A lone phenylalanine stands among the largely polar side chains of this site on an Enterococcus protein containing a LexA repressor DNA-binding domain. The binder is a nanobody.

Target: MKTANRILLCIFNYRQEHDYSPAVREICGIVGLSSSSTVHKYMNRLREQKLINYVDGKSRTTTITAKGHKLVHELLNQHKKLSL

Starting nanobody: QVQLVESGGGLVQAGGSLRLSCAASGSISSFSTTGWYRQAPGKQRELVATIFVSGISTYADSVKGRFTISRDNAKNTVYLQMNSLKPEDTAVYYCRHTEYSDSDQYRYWGQGTQVTVSS

Folding the sequences together gives this model.
Amino acid sequence: MKTANRILLCIFNYRQEHDYSPAVREICGIVGLSSSSTVHKYMNRLREQKLINYVDGKSRTTTITAKGHKLVHELLNQHKKLSL
Amino acid sequence: QVQLVESGGGLVQAGGSLRLSCAASGSISSFSTTGWYRQAPGKQRELVATIFVSGISTYADSVKGRFTISRDNAKNTVYLQMNSLKPEDTAVYYCRHTEYSDSDQYRYWGQGTQVTVSS
Repeated sequence: MKTANRILLCIFNYRQEHDYSPAVREICGIVGLSSSSTVHKYMNRLREQKLINYVDGKSRTTTITAKGHKLVHELLNQHKKLSL
Repeated sequence: QVQLVESGGGLVQAGGSLRLSCAASGSISSFSTTGWYRQAPGKQRELVATIFVSGISTYADSVKGRFTISRDNAKNTVYLQMNSLKPEDTAVYYCRHTEYSDSDQYRYWGQGTQVTVSS
């Protein structure tokens, strides 16, 4: 699974669990990336694709768009198929 | 708007089973989720299980293999089958429905139903 998509799913799962958004450092730990700058690069790519929104320089502001939720649903469906 | 009515809570001995129901009314989109959350006294509310309208579901590690979430789309009702219950499962269980928009998500909560597991 692409790293950007793993980050998107991480944000989705975290927001389901906590009702607030993860900090970038928490994303790093969950997805196994050593650098916050690498996570920021993927998050900027996701925002450019209109899959997420966030406020630069502010922690815990990441939200998932309607387009992003459709992709989450497809990724979860693909994961289910691959596990079968 | 979405309204939720929960039922099925009660008192049960350890090792027993209960089935919770969450009946939803109102406008339900095809990308929405319904989930069960629980809160024990003095603890934070935690996610138990979620299910999409499509039937795709996820579980907290603490309940995997013991709890099953399911839905009946004809009735717009989500069920939580709880087997092999333990005293640590004692909590108020809340149904939550989430609708997603272009900007974020809208959350609707049920009133909660008490589950008590005696040793």

Nothing here is measured: structures and outcomes alike come from a model's predictions. Numbering runs sequentially along each chain, without an antibody scheme. Each variant is compared with the template, the best design so far. Edited residues are the binder's, and the partners they touch are the target's.

Problem: Thr50 grazes the target's Gln16, and Ser54 hydrogen-bonds to His73. How does predicted binding shift with valine in place of Thr50 and glycine in place of Ser54, both in CDR2?

Solution: It shifts sharply downward, and no reliable pose emerges. Both edits remove a hydroxyl, but their effects cannot be separated.

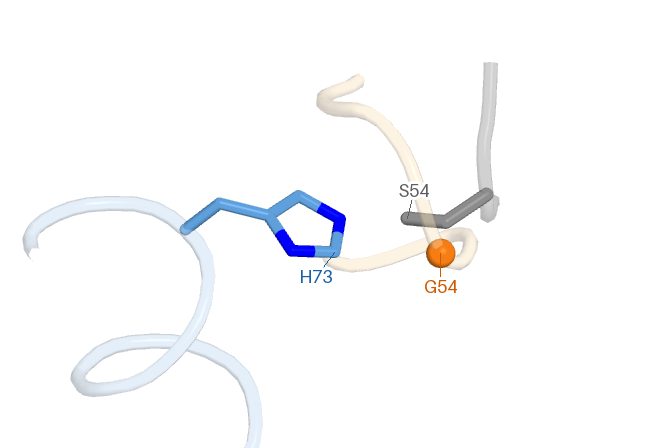
Glycine in place of Ser54, laid onto the template's pose near His73, with the old side chain gray, the new orange and target residues blue. In every panel, a dashed line is a polar contact in that particular model; some don't hold up in repeat predictions, and the text doesn't count them.

Problem: Thr50 lies against Gln16, while Asp104 in CDR3 has no steady partner. Do serine in place of Thr50 and asparagine in place of Asp104 make a weaker predicted binder?

Solution: No, it is about unchanged, so the template stays. Ser50 hydrogen-bonds to Gln16 with no evident benefit, and Asn104 remains unengaged.

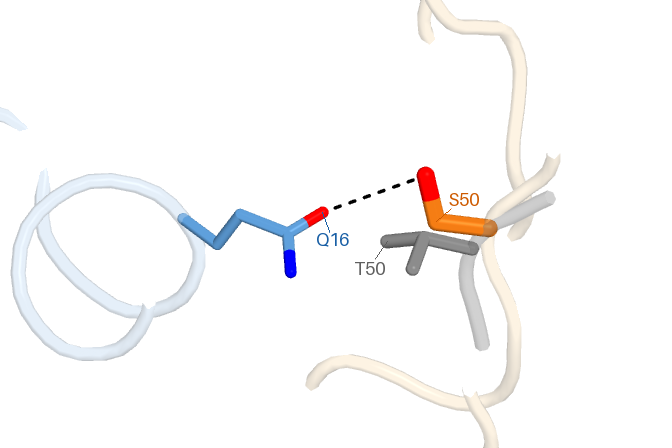
Serine in place of Thr50, beside Gln16.

Problem: Ile56 in CDR2 rests on His73, Leu76 and Asn77. Do leucine in place of Ile56 and serine in place of the unengaged Asp104 impair predicted binding?

Solution: No, they improve it greatly, and this becomes the template. Leu56 also reaches Lys80, while Ser104 skims Asn53 and the Thr63 to Thr65 stretch. Leucine's shape may suit the helix better, though either edit could be responsible.

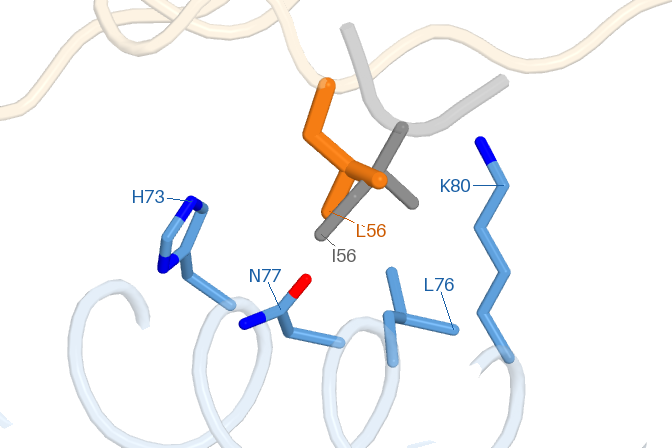
Leucine in place of Ile56, with His73, Leu76, Asn77 and Lys80.

Problem: Phe31 in CDR1 now leans on Ala66. What is the predicted outcome of aspartate in place of Phe31?

Solution: An improvement, carried forward. Asp31 keeps that contact and adds a salt bridge to Lys70, suggesting that a negative charge suits this spot better than a ring.

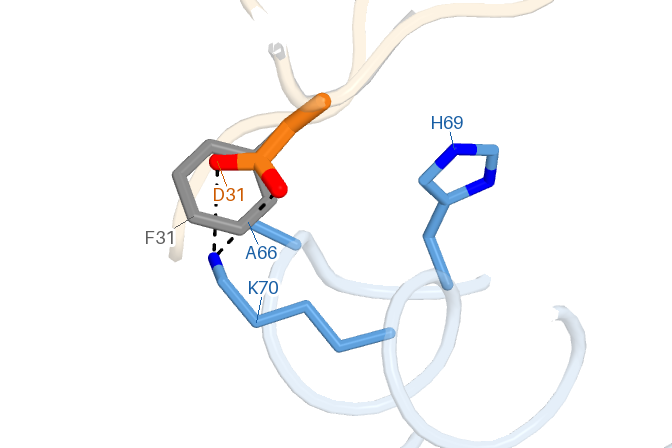
Aspartate in place of Phe31, with Ala66, His69 and Lys70.

Problem: Phe52 in CDR2 nestles against Phe12, His69, His73 and Leu76. Can you tell how predicted binding shifts with serine in place of Phe52?

Solution: It shifts far downward, leaving no dependable pose. A small polar side chain probably cannot fill this aromatic and hydrophobic patch.

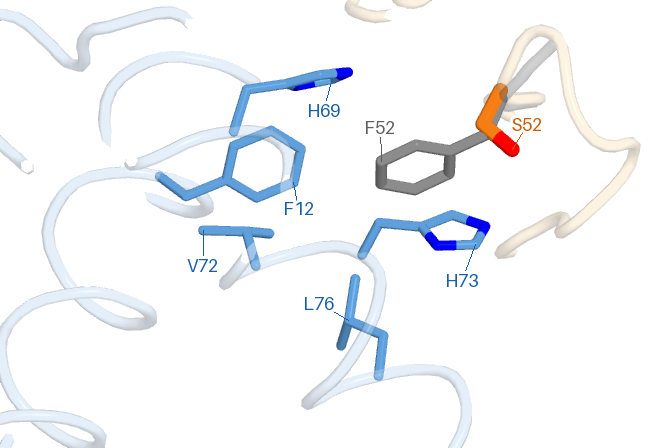
Serine in place of Phe52, laid onto the template's pose by Phe12, His69, His73 and Leu76.

Problem: Asp31 pairs with Lys70, while Gln105 in CDR3 hydrogen-bonds to Arg15 and the Ile64 backbone. Do isoleucine in place of Asp31 and arginine in place of Gln105 weaken predicted binding?

Solution: Yes, severely, and the model finds no convincing pose. Isoleucine cannot form the salt bridge, and arginine would face the positive Arg15; either could be costly.

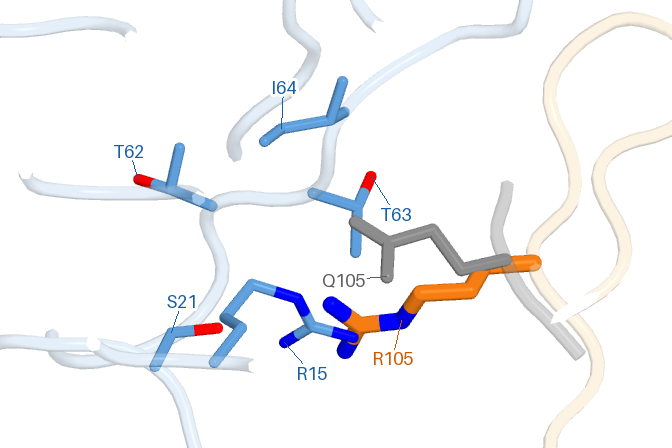
Arginine in place of Gln105, laid onto the template's pose near Arg15, Thr63 and Ile64.

Problem: Asp31 meets Ala66 and Lys70, and Tyr100 in CDR3 covers Ile64, Ala66 and His69. Do histidine in place of Asp31 and phenylalanine in place of Tyr100 impair predicted binding?

Solution: Yes, badly. His31 has no steady partner, Phe100 retains only His69, and the binder's Ser101 loses its backbone bond to Ala66. The missing charge, the missing hydroxyl or both may matter.

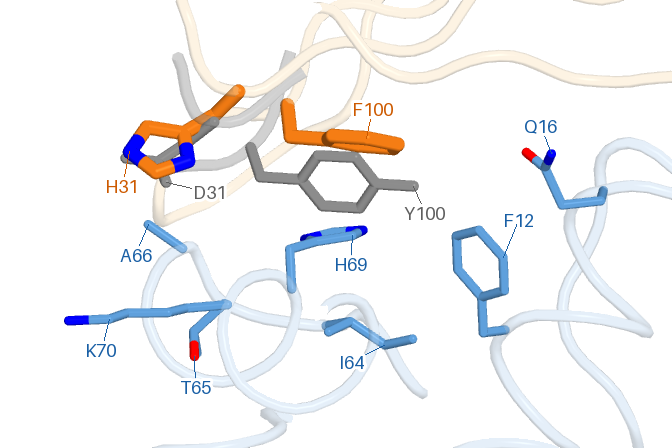
Histidine in place of Asp31 and phenylalanine in place of Tyr100, with Ile64, Ala66, His69 and Lys70.

Problem: Ser104 brushes Thr63 and Ile64, and Gln105 bonds to Arg15 and Ile64. What is the predicted outcome of glycine in place of Ser104 and aspartate in place of Gln105?

Solution: An improvement, and both edits join the template. Asp105 forms a salt bridge with Arg15 and bonds to Ile64 backbone to backbone, while Gly104 makes only light contact. Charge pairing is a plausible reason, though glycine may also help the loop settle.

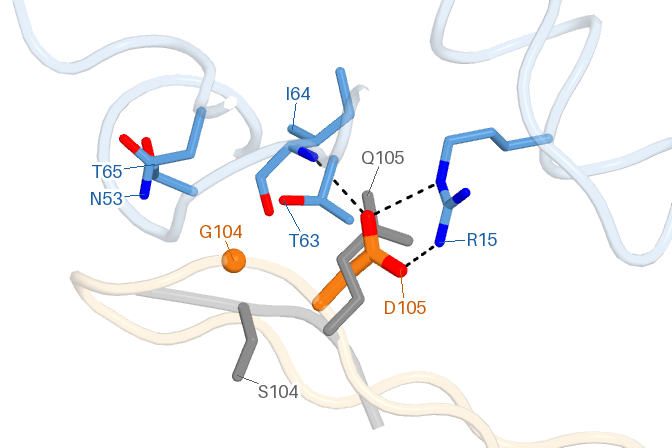
Glycine in place of Ser104 and aspartate in place of Gln105, with Arg15, Thr63 and Ile64.

Problem: Thr50 grazes Gln16, and Leu56 lies along His73, Leu76 and Asn77. How does predicted binding shift with serine in place of Thr50 and glutamate in place of Leu56?

Solution: It shifts steeply downward. Ser50 bonds to Gln16 and Glu56 keeps the same neighbours, but the binder's Asp31 loses Lys70. Since Ser50 was tolerated earlier, a charge against the hydrophobic Leu76 is the likelier culprit.

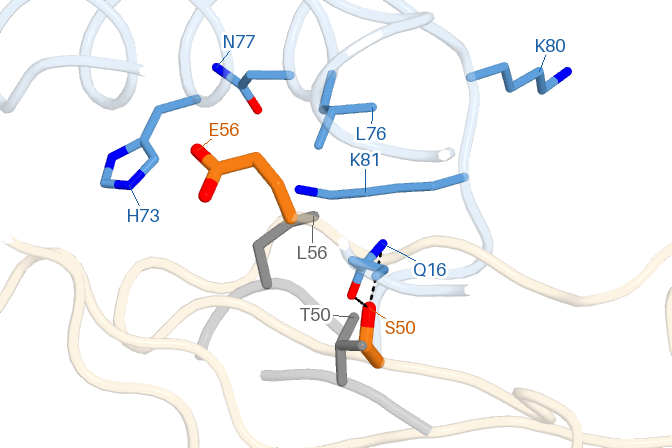
Serine in place of Thr50 and glutamate in place of Leu56, with Gln16, His73, Leu76 and Asn77.

Problem: Val53 in CDR2 has no steady partner, and Ser101 in CDR3 bonds to Ala66 backbone to backbone. Do tyrosine in place of Val53 and lysine in place of Ser101 make a weaker predicted binder?

Solution: No, a stronger one, which becomes the template. Tyr53 stays unengaged, Lys101 keeps the backbone bond, and the binder's Ser32 gains one to His69. The contacts do not clearly explain the gain.

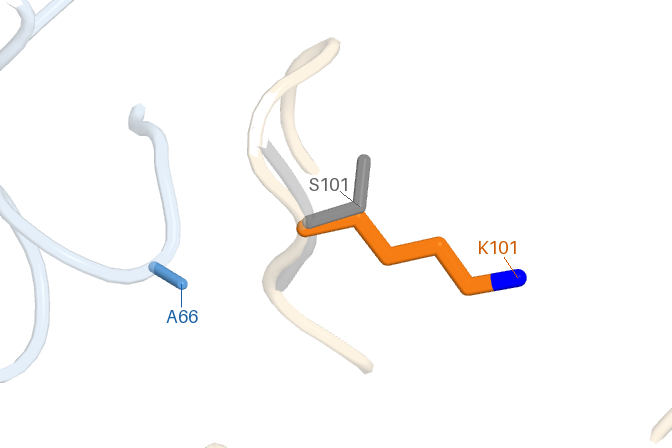
Lysine in place of Ser101, beside Ala66.

Problem: Ser54 bonds to His73, and Leu56 spans His73, Leu76, Asn77 and Lys80. Do arginine in place of Ser54 and phenylalanine in place of Leu56 impair predicted binding?

Solution: Yes, heavily. Arg54 hardly reaches His73, and Phe56 keeps only Leu76 and Lys80. One or both may be too bulky to sit against the helix.

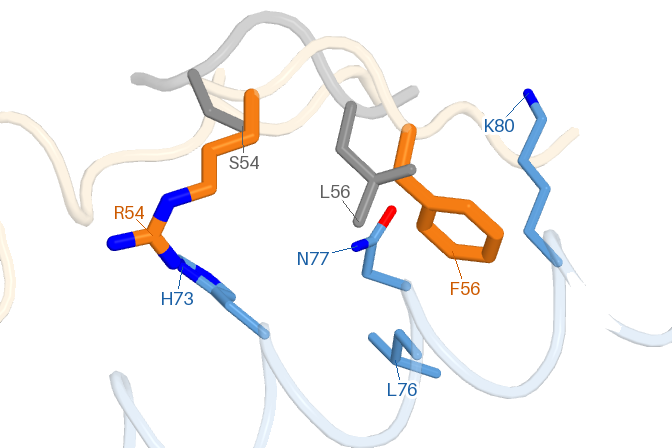
Arginine in place of Ser54 and phenylalanine in place of Leu56, with His73, Leu76, Asn77 and Lys80.

Problem: Tyr100 now bonds to Gln16 while covering Ile64, Ala66 and His69, and Gly104 skims Asn53 and Thr63 to Thr65. What is the predicted outcome of glutamine in place of Tyr100 and valine in place of Gly104?

Solution: A large reduction, with no trustworthy pose. Losing the ring could remove packing, and a branched residue could strain the loop.

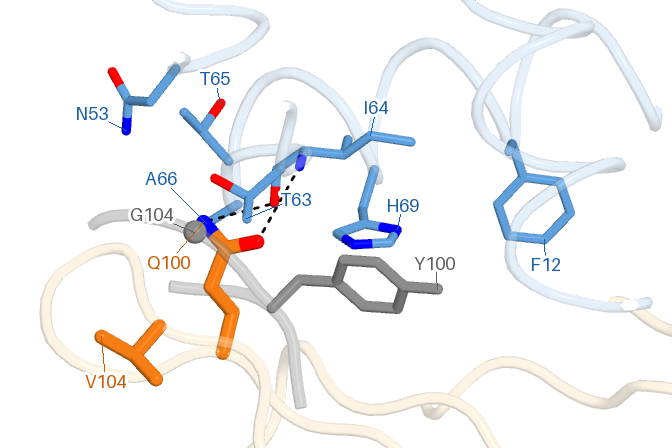
Glutamine in place of Tyr100 and valine in place of Gly104, with Asn53, Ile64, Ala66 and His69.

Problem: Tyr100 has those same partners, while Arg107 in CDR3 rests on Asp19 and bonds to its backbone, close to the like-charged Arg15. How does predicted binding shift with histidine in place of both Tyr100 and Arg107?

Solution: It shifts far downward. His100 holds only His69, His107 has no steady partner, and the binder's Asp31 loses Lys70. The smaller ring at 100 may be unable to span tyrosine's patch, though neither edit is isolated.

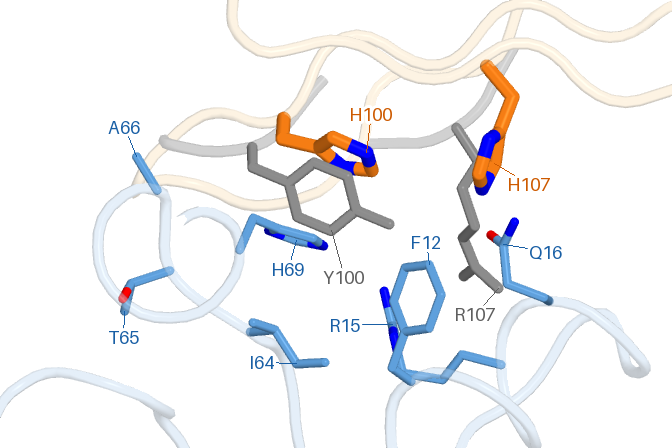
Histidine in place of Tyr100 and Arg107, with Arg15, Gln16, Ile64, Ala66 and His69.

Problem: Ser54 both touches and hydrogen-bonds to His73. Does histidine in place of Ser54 weaken predicted binding?

Solution: No, it is essentially unchanged, and the template stands. His54 lies against His73 without the hydrogen bond, which therefore seems dispensable.

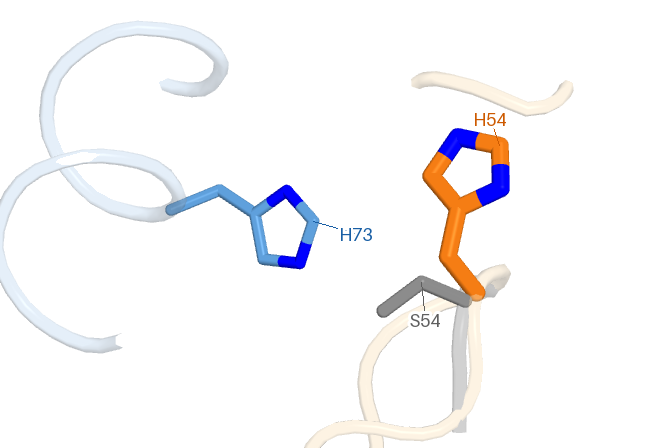
Histidine in place of Ser54, beside His73.

Problem: Ser103 in CDR3 bonds through its backbone to Asn53, and Arg107 holds Asp19. Do glycine in place of Ser103 and phenylalanine in place of Arg107 impair predicted binding?

Solution: No, it is left about intact, and the template is retained. Gly103 keeps the backbone bond, and Phe107 lies on Arg15 and Asp19. Packing and relief of charge repulsion may offset the lost hydrogen bonds.

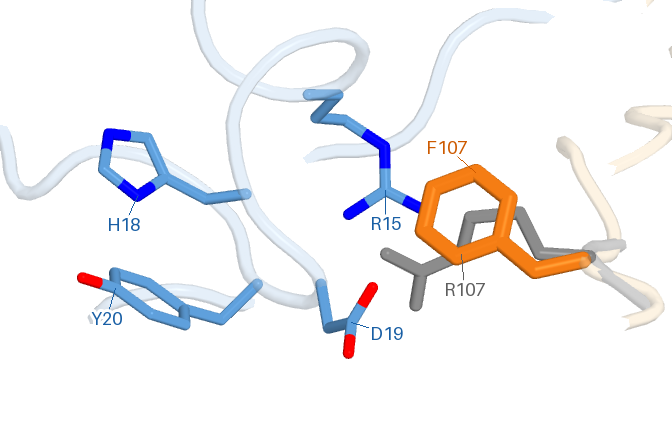
Phenylalanine in place of Arg107, with Arg15 and Asp19.

Problem: Arg96 in CDR3 forms a salt bridge with Asp19 and bonds to the backbones of Arg15, Gln16 and His18. What is the predicted outcome of threonine in place of Arg96?

Solution: A large reduction. Thr96 makes no steady contact and the pose shifts. Arginine's reach, charge and multiple hydrogen-bond donors probably anchor the binder at this helix end.

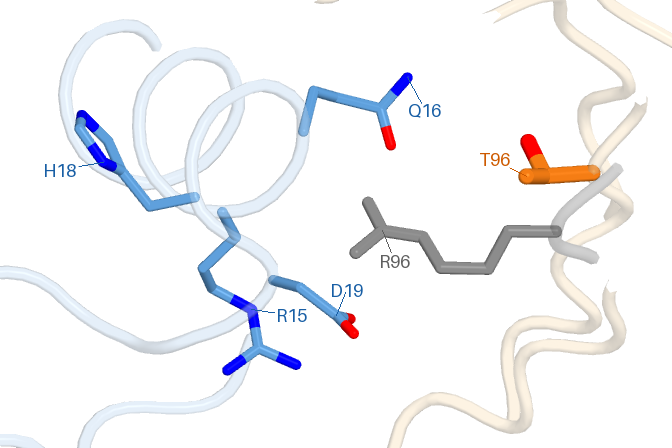
Threonine in place of Arg96, with Arg15, Gln16, His18 and Asp19.

Problem: Tyr100 links Gln16 with Ile64, Ala66 and His69, and Arg107 rests on Asp19. How does predicted binding shift with glutamate in place of Tyr100 and proline in place of Arg107?

Solution: It shifts strongly downward. Glu100 bonds to His69 but loses Gln16 and Ile64, and Pro107 only brushes Arg15 and Asp19. Every variant lacking Tyr100 so far fares poorly, which suggests it matters, although each carries a second edit.

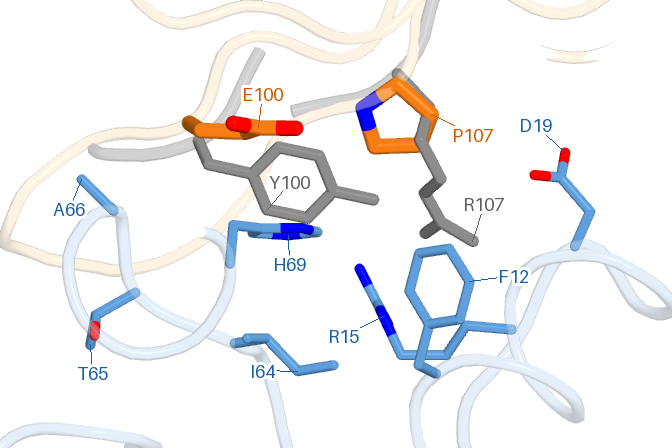
Glutamate in place of Tyr100 and proline in place of Arg107, with Arg15, Asp19, Ile64 and His69.

Problem: Ser32 in CDR1 bonds through its backbone to His69, and Ser57 in CDR2 grazes Lys80. Do glutamine in place of Ser32 and glutamate in place of Ser57 make a weaker predicted binder?

Solution: Yes, much weaker. Gln32 loses His69, Glu57 forms no salt bridge with Lys80, and the binder's Asp31 parts from Lys70. The larger residue at 32 may displace CDR1, but Glu57 could contribute.

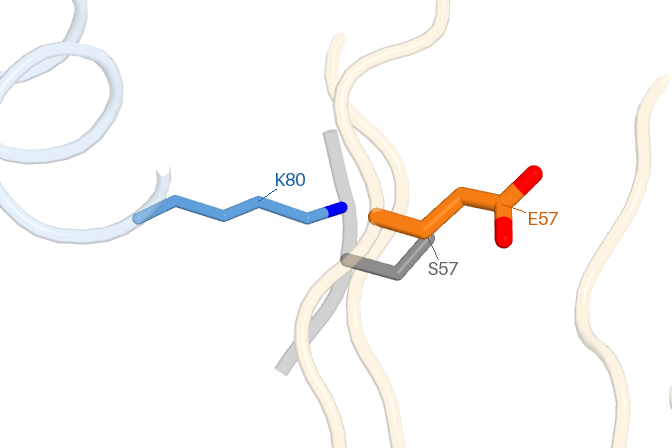
Glutamate in place of Ser57, near Lys80.

The best design overall is the template carrying Asp31, Tyr53, Leu56, Lys101, Gly104 and Asp105. It is predicted to bind far better than the start, with a confidently modelled interface.

Its sequence: QVQLVESGGGLVQAGGSLRLSCAASGSISSDSTTGWYRQAPGKQRELVATIFYSGLSTYADSVKGRFTISRDNAKNTVYLQMNSLKPEDTAVYYCRHTEYKDSGDYRYWGQGTQVTVSS

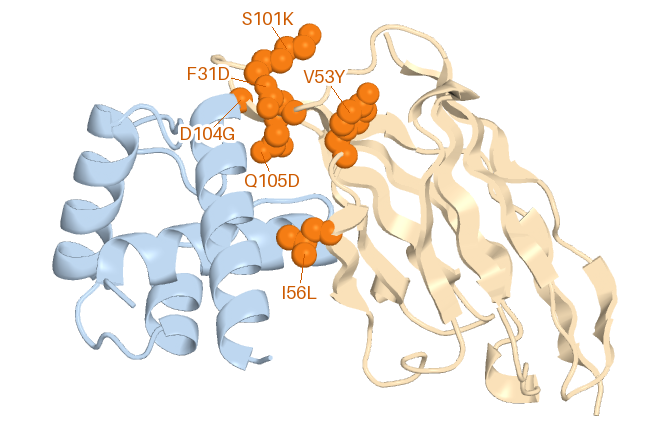
The final complex, with the target pale blue, the binder pale orange and side chains that differ from the start as orange spheres.

The predictions favor a hydrophobic core surrounded by matched charges. The binder's Phe52 covers the target's Phe12, His69, His73 and Leu76, with Leu56 further along the helix and Tyr100 apparently needed across Gln16, Ile64, Ala66 and His69. Around them, the binder's Arg96 meets the target's Asp19 and nearby backbone, Asp31 meets Lys70, and Asp105 meets Arg15. Binder positions 54, 103 and 107 tolerate some change.

The clearest things to avoid in the binder are short polar side chains at 52 or 96. Paired edits also argue, less firmly, against losing the acid at 31 or the tyrosine at 100, a positive charge at 105, glutamate or a ring at 56, glutamine at 32 and valine at 104.